Side-chain recognition between a minibinder and ExsA

The target is the exoenzyme S synthesis regulatory protein ExsA: MTTLLRRHPVLATTDLDEARTSVGETFCPHGLTVTDRRGALSLVHNAASVGSIGINYLRYGDEVRITPGTFGSFYLVQIPLSGRARVRVGDTDVVSDRRFASLPSPTLPVDMVWSADCEQLLVHIPRDAVQSAAGTDEPVIFHPLVDLAAPTVASWMRLVRYACDEVDGESGLLNSPLAARHFEQVMVGGLLAAQPNTSTHGPRADETVVTSRAVRHTLSLIEEHPEKSWRVADLAAEAGVSARTLQASFHRERGTTPLEELRRVRLTRAHQDLVAGGPGAESVTEVAARWGFFHLGRFSQAYRAEFGESPSRTLAS

The starting binder has this sequence: SSEFEEYLALMLELAIYLRSRYGGDFDEEALYEFFRHVFHSFGFSDEEIEEMFKYLREFLKKR

Co-folded model of the target and the binder:
């Protein structure tokens, strides 16, 4: 039990219709079904706001399927505190857990199943806030899988935890409307900086912004096409800079290299394939080869370092 | 008075919070790089950002 925001109760219920209605009022209309034939719902929902950002603790106590269609007006960063969720965002399926959050964007349809022990911290961010911060009237679409271990995301998560403690405590910098507004701006700007998204693809910019944009564009290319045989020269050409400039900029802004980031993304995709495959699916060898890992010993070593278990164990679970 | 001072106050409160919660184990450089990216996106100059970080480091050294 990792119940958060305890001073801010919204609802606790075992009634499916009450749960659906109350959660729908907070977020959006949605289908809600318990997937166990005997059904034993035990919803707890706590919620607070900082500026226009909503911070929510939510659990159902049973396995549920949640079918909201599109969110329309908000982004939702769904951060599992326990359990797992299978989340389809548009045509992309992701599995979230304590290592990976999910981030459905408002213009894509969502269909998800939360495990019975799934408890989530949900960060509700208005669509307008994201588009304003990105400087665009176009929809901003994030990559739907959020790696909570990535350094920039980890820093963003410290802000979320700070907000949770502030709203649950008696002390109150965030009780000031001006401080709450600045915190909101940092949260939104931080998410745009930390998570690959479409706002990095269409800038009109001067020379000093070009290299930061090149790094963000490279991240998007890697996330969108991790299967492609990228070389640094290819990524640099796509980003409109020299390979030397890309390497230097990437090191300065991310502390890593473009090809190390590609390797990390490919490792994550292998993990997702192994989780989704189950018994009788593709072998560890076949999944590793799909993502360009041709030295199985090295793959297994890197995989264990990243995810804390062997690839074979992930496949069997 | 200025947006600079308001963001600095937020950063100070966050830094104090992180010290209280994690002690000396939090990665301070990762936090500064995170805020550097955010403040660049808000239009702060490199000089303004480094001034914020200098003040923050000086304040935190006193503790």
């Amino acid at each position: 039990m990792t119940t958060l925001l305890r001073r801010h109760p919204v609802l606790a219920t075992t009634d499916l219709d009450e749960a659906r209605t109350s959660v729908g009022e907070t977020f959006c209309p949605h289908g809600l079904t318990v997937t166990d034939r005997r059904g034993a719902l035990s919803l707890v929902h706590n919620a607070a706001s900082v500026g226009s950002i909503g911070i929510n603790y939510l659990r159902y106590g049973d396995e549920v399927r949640i079918t909201p269609g599109t969110f329309g007006s908000f982004y939702l960063v769904q951060i599992p505190l326990s359990g797992r969720a299978r989340v389809r965002v548009g045509d992309t399926d992701v599995v979230s857990d304590r290592r990976f959050a999910s981030l459905p964007s408002p213009t894509l349809p969502v269909d998800m199943v939360w495990s019975a022990d799934c408890e989530q911290l949900l960060v509700h961010i208005p669509r307008d806030a994201v588009q304003s911060a990105a400087g665009t009237d176009e929809p901003v679409i994030f990559h739907p899988l959020v790696d909570l271990a990535a350094p920039t995301v980890a820093s963003w998560m410290r802000l979320v935890r700070y907000a949770c403690d502030e709203v649950d405590g008696e002390s109150g910098l965030l009780n000031s409307p001006l401080a709450a507004r600045h915190f909101e701006q940092v949260m939104v700007g931080g998410l745009l900086a930390a998570q690959p998204n479409t706002s990095t693809h269409g800038p009109r910019a001067d020379e000093t912004v070009v290299t930061s944009r090149a790094v963000r564009h490279t991240l998007s290319l890697i996330e969108e096409h991790p299967e492609k045989s990228w070389r640094v020269a290819d990524l640099a050409a796509e980003a409109g800079v020299s390979a030397r400039t890309l390497q230097a900029s990437f090191h300065r802004e991310r502390g890593t290299t473009p090809l190390e980031e590609l390797r990390r993304v490919r490792l994550t995709r292998a993990h997702q394939d192994l989780v989704a495959g189950g018994p009788g699916a593709e072998s560890v060898t076949e999944v590793a080869a799909r993502w360009g890992f041709f030295h199985l010993g090295r793959f297994s070593q890197a995989y264990r370092a990243e995810f804390g278990e062997s690839p074979s164990r992930t496949l069997a679970s | 008075s200025s947006e600079f001072e308001e963001y600095l106050a937020l950063m100070l409160e966050l830094a104090i919070y992180l010290r209280s919660r994690y002690g000396g184990d939090f990665d301070e450089e990762a936090l500064y790089e995170f805020f550097r990216h955010v403040f660049h996106s808000f239009g702060f100059s490199d000089e303004e950002i480094e001034e914020m970080f200098k003040y923050l480091r000086e304040f935190l050294k006193k503790r």

All structures and binding effects described here are inferred by computation, not observed in experiments.

The first variant is Y7H + L14F + F34S + F35E. In the binder's first helix, Y7 hydrogen-bonds to target H182 and Q185, and L14 lies against target L159 and Y162. In its second helix, F34 covers target S155, W156, L159 and G190, while F35 meets target V186. Predicted affinity falls sharply, and the starting sequence remains the working design. The variant cannot be placed reliably on the target. Polar replacements for two phenylalanines plausibly strip away hydrophobic contact, but no single substitution can be blamed.

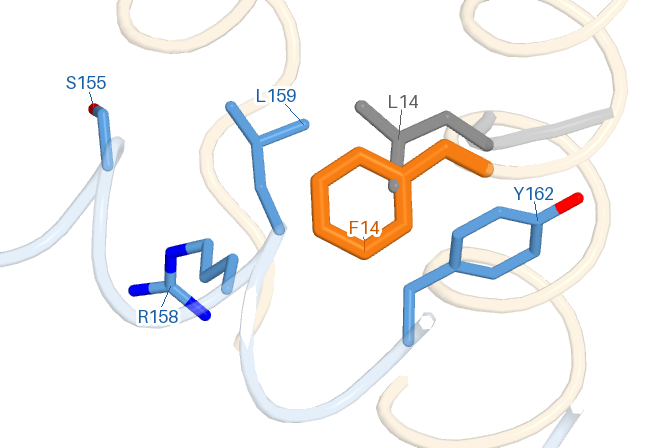
L14F overlaid on the earlier pose near target S155, R158, L159 and Y162, with the old side chain gray, the new one orange and target residues blue. Here and below, any dashes link polar atoms that lie close in one sampled model; the text goes by what most predictions agree on, which may be fewer bonds.

F34L alone changes the ring that covers target S155, W156, L159 and G190. This variant is a better predicted binder and becomes the working design. Leucine keeps these partners except L159, and the binder shifts: its A30 reaches target P151, and its L31 meets target S155, adding a backbone hydrogen bond. A somewhat smaller side chain may let the second helix settle more closely.

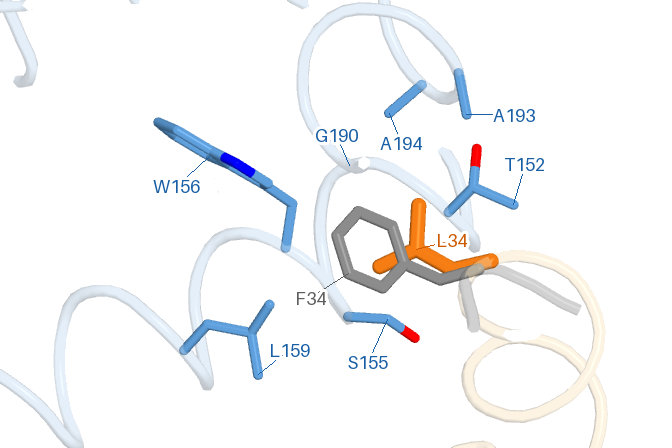
F34L with target T152, S155, W156, L159, G190, A193 and A194.

E13H replaces a first-helix glutamate that rests against target L173. Predicted affinity is essentially unchanged, and the substitution is set aside. Histidine retains L173 and hydrogen-bonds to target Y162. A new hydrogen bond need not bring a net gain, perhaps because both partners give up water to form it.

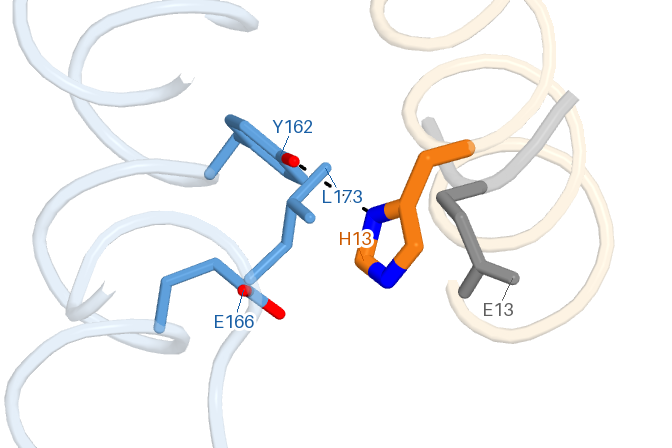
E13H with target Y162, E166 and L173.

A30G removes the second-helix methyl group that touches target P151. The variant scores below the working design, so alanine stays. Glycine makes a backbone hydrogen bond to target S155, but the P151 contact disappears, and binder Y17, F26 and L31 also lose interactions. Both the missing methyl and glycine's tendency to loosen helices could contribute.

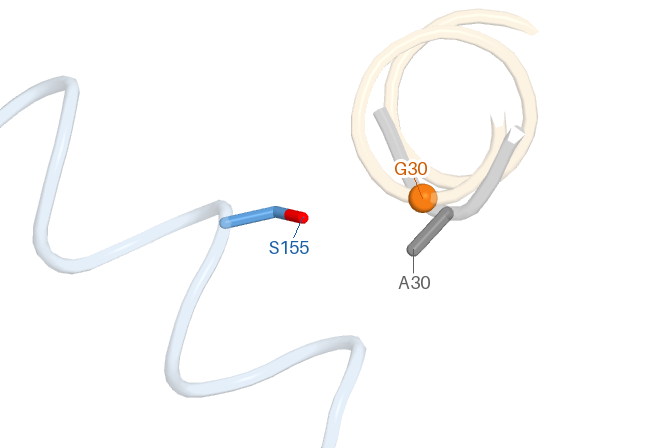
A30G with target S155.

Next door, L31M alters a binder residue that meets target S155 through both packing and a backbone hydrogen bond. It scores level with the working design and is not adopted. Methionine preserves the hydrogen bond without the packing, suggesting that the leucine's side-chain contact is dispensable.

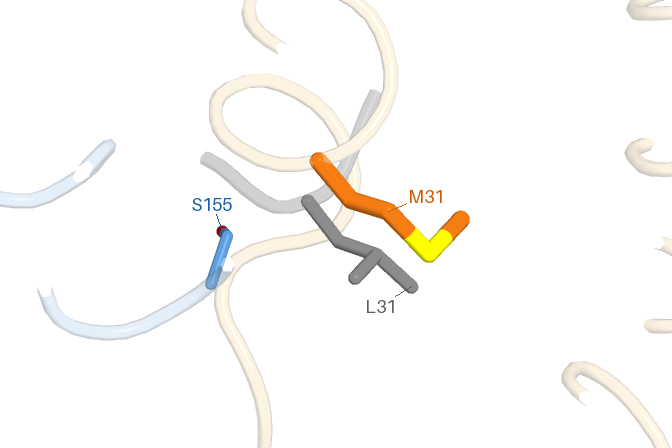
L31M with target S155.

In E5Q + E13K + L18E + L31F, binder E5 starts with no lasting partner, while E13, L18 and L31 touch target L173, R158 and S155, respectively. The variant is a much poorer predicted binder and is discarded. K13 still reaches L173 and F31 keeps the backbone bond, but E18 only grazes target R158 and L159. The binder moves, gaining some contacts while its Y17 and F26 lose others around target R158, R161 and D165. Disruption of that patch may explain the loss, although the substitutions cannot be separated.

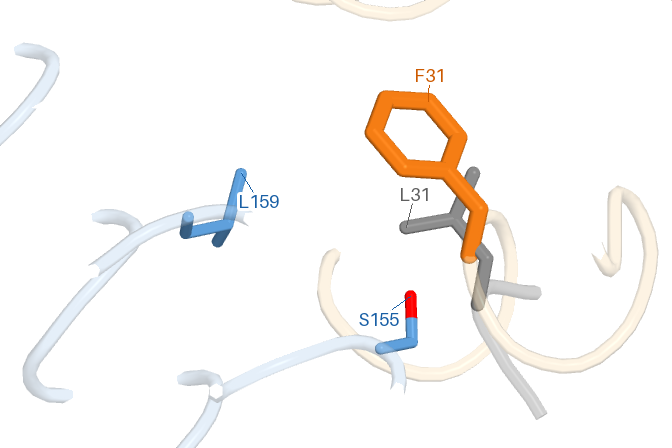
L31F with target S155 and L159.

The next variant is Y17W + D25E + F35L + F42Y. Binder Y17 lies along target R161, Y162 and D165, hydrogen-bonding to D165 and the R161 backbone. D25, in the binder's loop, has no regular partner, F35 touches target L159 and V186, and F42 touches target Q185 and V186. Predicted affinity holds steady, and the working design stands. Tryptophan keeps the tyrosine's neighbors and its bond to D165. L35 nearly leaves the interface, while Y42 trades V186 for a hydrogen bond to the Q185 backbone. Gains and losses may offset each other.

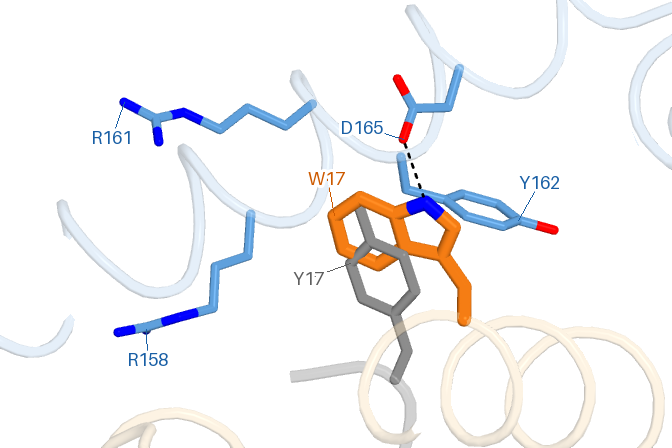
Y17W with target R158, R161, Y162 and D165.

Y17L acts on the same first-helix tyrosine, the partner of target R161, Y162 and D165. The variant scores far below the working design and is dropped. Its binding geometry is too uncertain to assign contacts. Tyrosine and tryptophan both offer a broad ring and a hydrogen-bond donor, and leucine offers neither, so this site probably needs one or both.

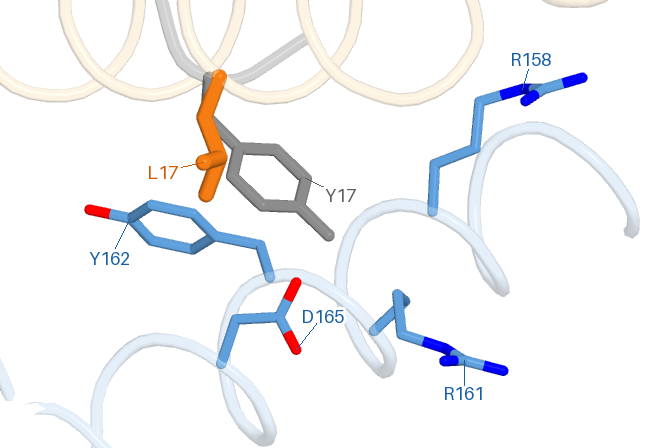
Y17L overlaid on the earlier pose near target R158, R161, Y162 and D165.

A9I enlarges a first-helix residue that has no persistent contact with ExsA. The variant is an equivalent predicted binder, and alanine is retained. Isoleucine finds no partner either, so its extra hydrophobic surface apparently goes unused.

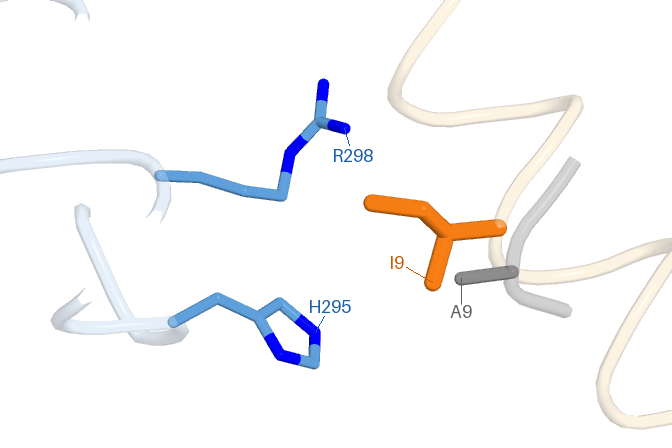
A9I with target H295 and R298.

R21K exchanges a first-helix arginine that, in the working design, lies against the similarly charged target R161. Predicted affinity hardly moves, so arginine stays. Lysine forms a salt bridge with target D165. The pairing looks more favorable, but the contacts do not explain why no gain follows.

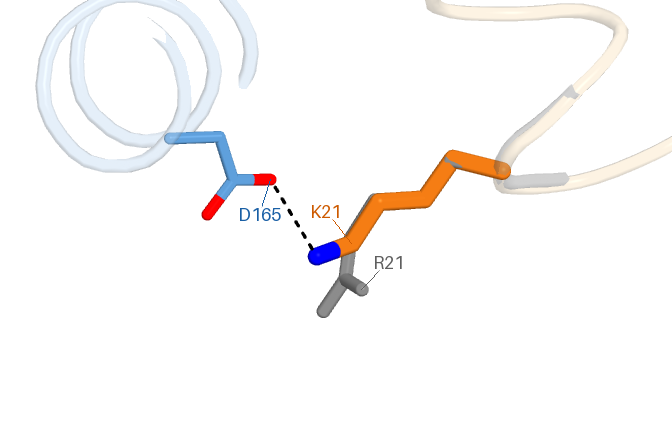
R21K with target D165.

E5Y puts a ring in place of a first-helix glutamate that does not engage the target. The variant scores on a par with the working design and is not carried forward. Tyrosine also stays unengaged, which likely accounts for the indifference, although binder Y17 loses its bond to the target R161 backbone.

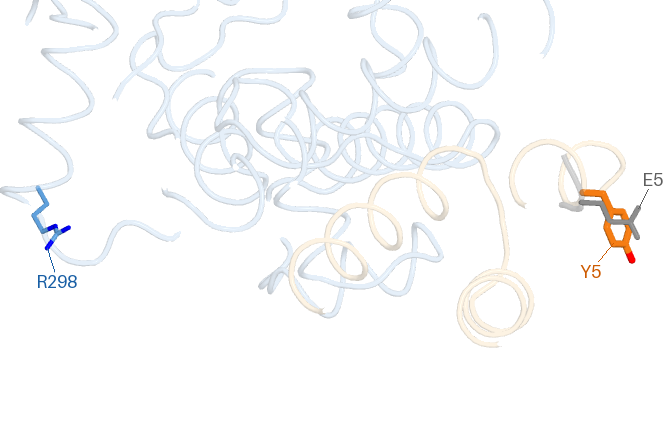
E5Y with target R298.

E13H + L31M + L34H + H37Q changes both helices. Beforehand, binder E13 touches target L173, L31 meets target S155, L34 covers target S155, W156 and G190, and H37 rests on target A193. Predicted affinity rises, and all four substitutions enter the working design. H13 again bonds to target Y162, M31 only brushes S155, and Q37 stays on A193. H34 keeps the leucine's partners, adds target T152, and hydrogen-bonds to S155 and the G190 backbone. Since E13H and L31M were each neutral alone, a ring that both fills this site and satisfies its polar groups is an attractive explanation. However, H37Q or the combination could also be responsible.

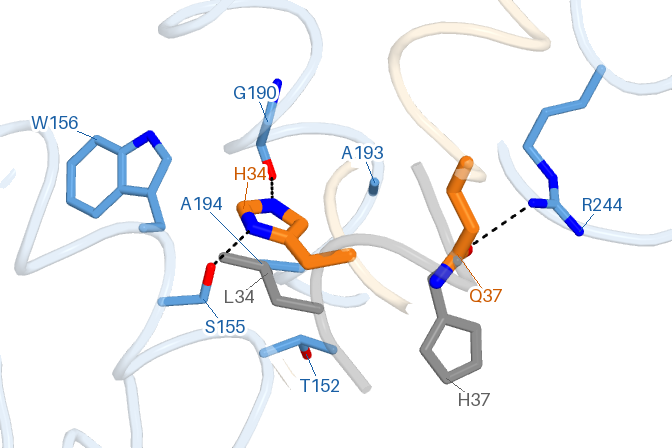
L34H and H37Q with target T152, S155, W156, G190, A193, A194 and R244.

In S1W + F4Y + H13F + L14Y, binder S1 and F4 begin without stable target contacts. H13 bonds to target Y162 and touches L173, and L14 sits against target L159 and Y162. This is a far poorer predicted binder, and none of it is kept. W1 and Y4 remain unengaged, F13 cannot hydrogen-bond to Y162, and Y14 adds a bond to the L159 backbone. The binder shifts, separating its E6 from target L178 and breaking the bond from its Y17 to the target R161 backbone. Crowding at position 14 would fit both this variant and the one containing L14F, though neither isolates it.

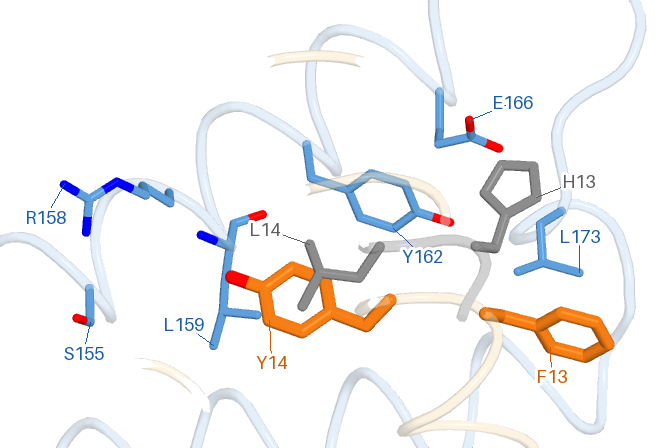
L14Y and H13F with target S155, R158, L159, Y162, E166 and L173.

H34T shortens the binder side chain that spans target T152, S155, W156 and G190 and hydrogen-bonds to S155 and G190. Predicted affinity falls steeply, so histidine is kept. Threonine makes only glancing contact with T152 and S155. Polarity alone seems insufficient: phenylalanine, leucine and histidine all reach across to W156 and G190, whereas threonine, and presumably serine, is too short.

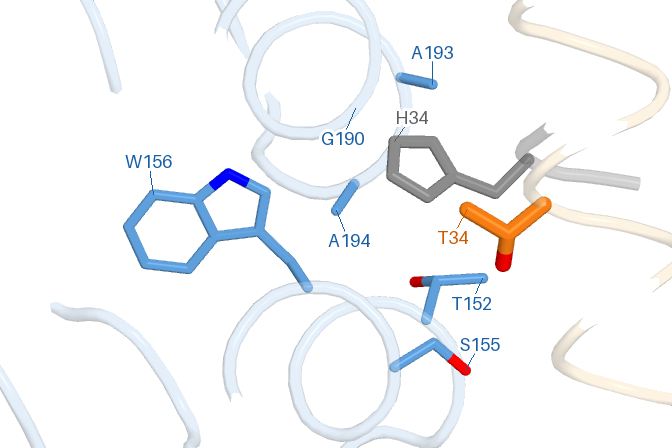
H34T with target T152, S155, W156, G190, A193 and A194.

The best design, a better predicted binder than the start, carries E13H + L31M + F34H + H37Q and has a confidently modelled interface: SSEFEEYLALMLHLAIYLRSRYGGDFDEEAMYEHFRQVFHSFGFSDEEIEEMFKYLREFLKKR

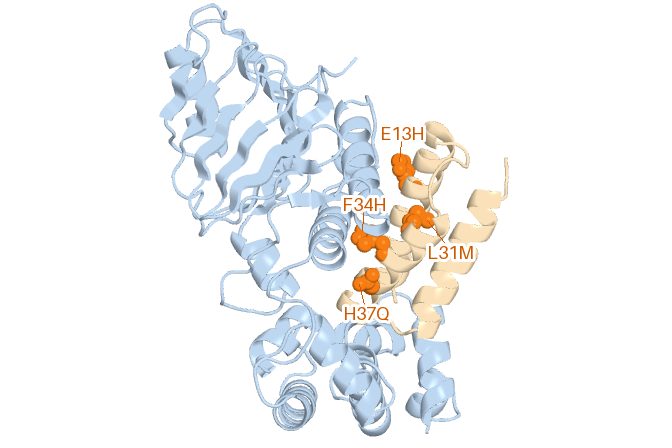
The final complex, with the target pale blue, the binder pale orange and side chains that differ from the start as orange spheres.

For ExsA, the predictions favor two binder positions filled with particular care. Position 17 suits an aromatic hydrogen-bond donor against target Y162 and D165. Position 34 suits a medium-sized side chain that reaches target W156 and G190, with histidine also able to bond to S155 and the G190 backbone. Alanine is preferred to glycine at position 30, beside target P151.

Around these, the modelled interface rests on binder Y7, L10, L14, L18, F35, F39 and F42, which cover target R158, L159, Y162, H182, F183 and V186, although none was tested alone. Binder positions 5, 9, 13, 21 and 31 each tolerate a single substitution without benefit. The predictions argue against leucine at 17 and short polar residues at 34 and, more tentatively, against aromatic bulk at 14 or acidic residues at 18 and 35.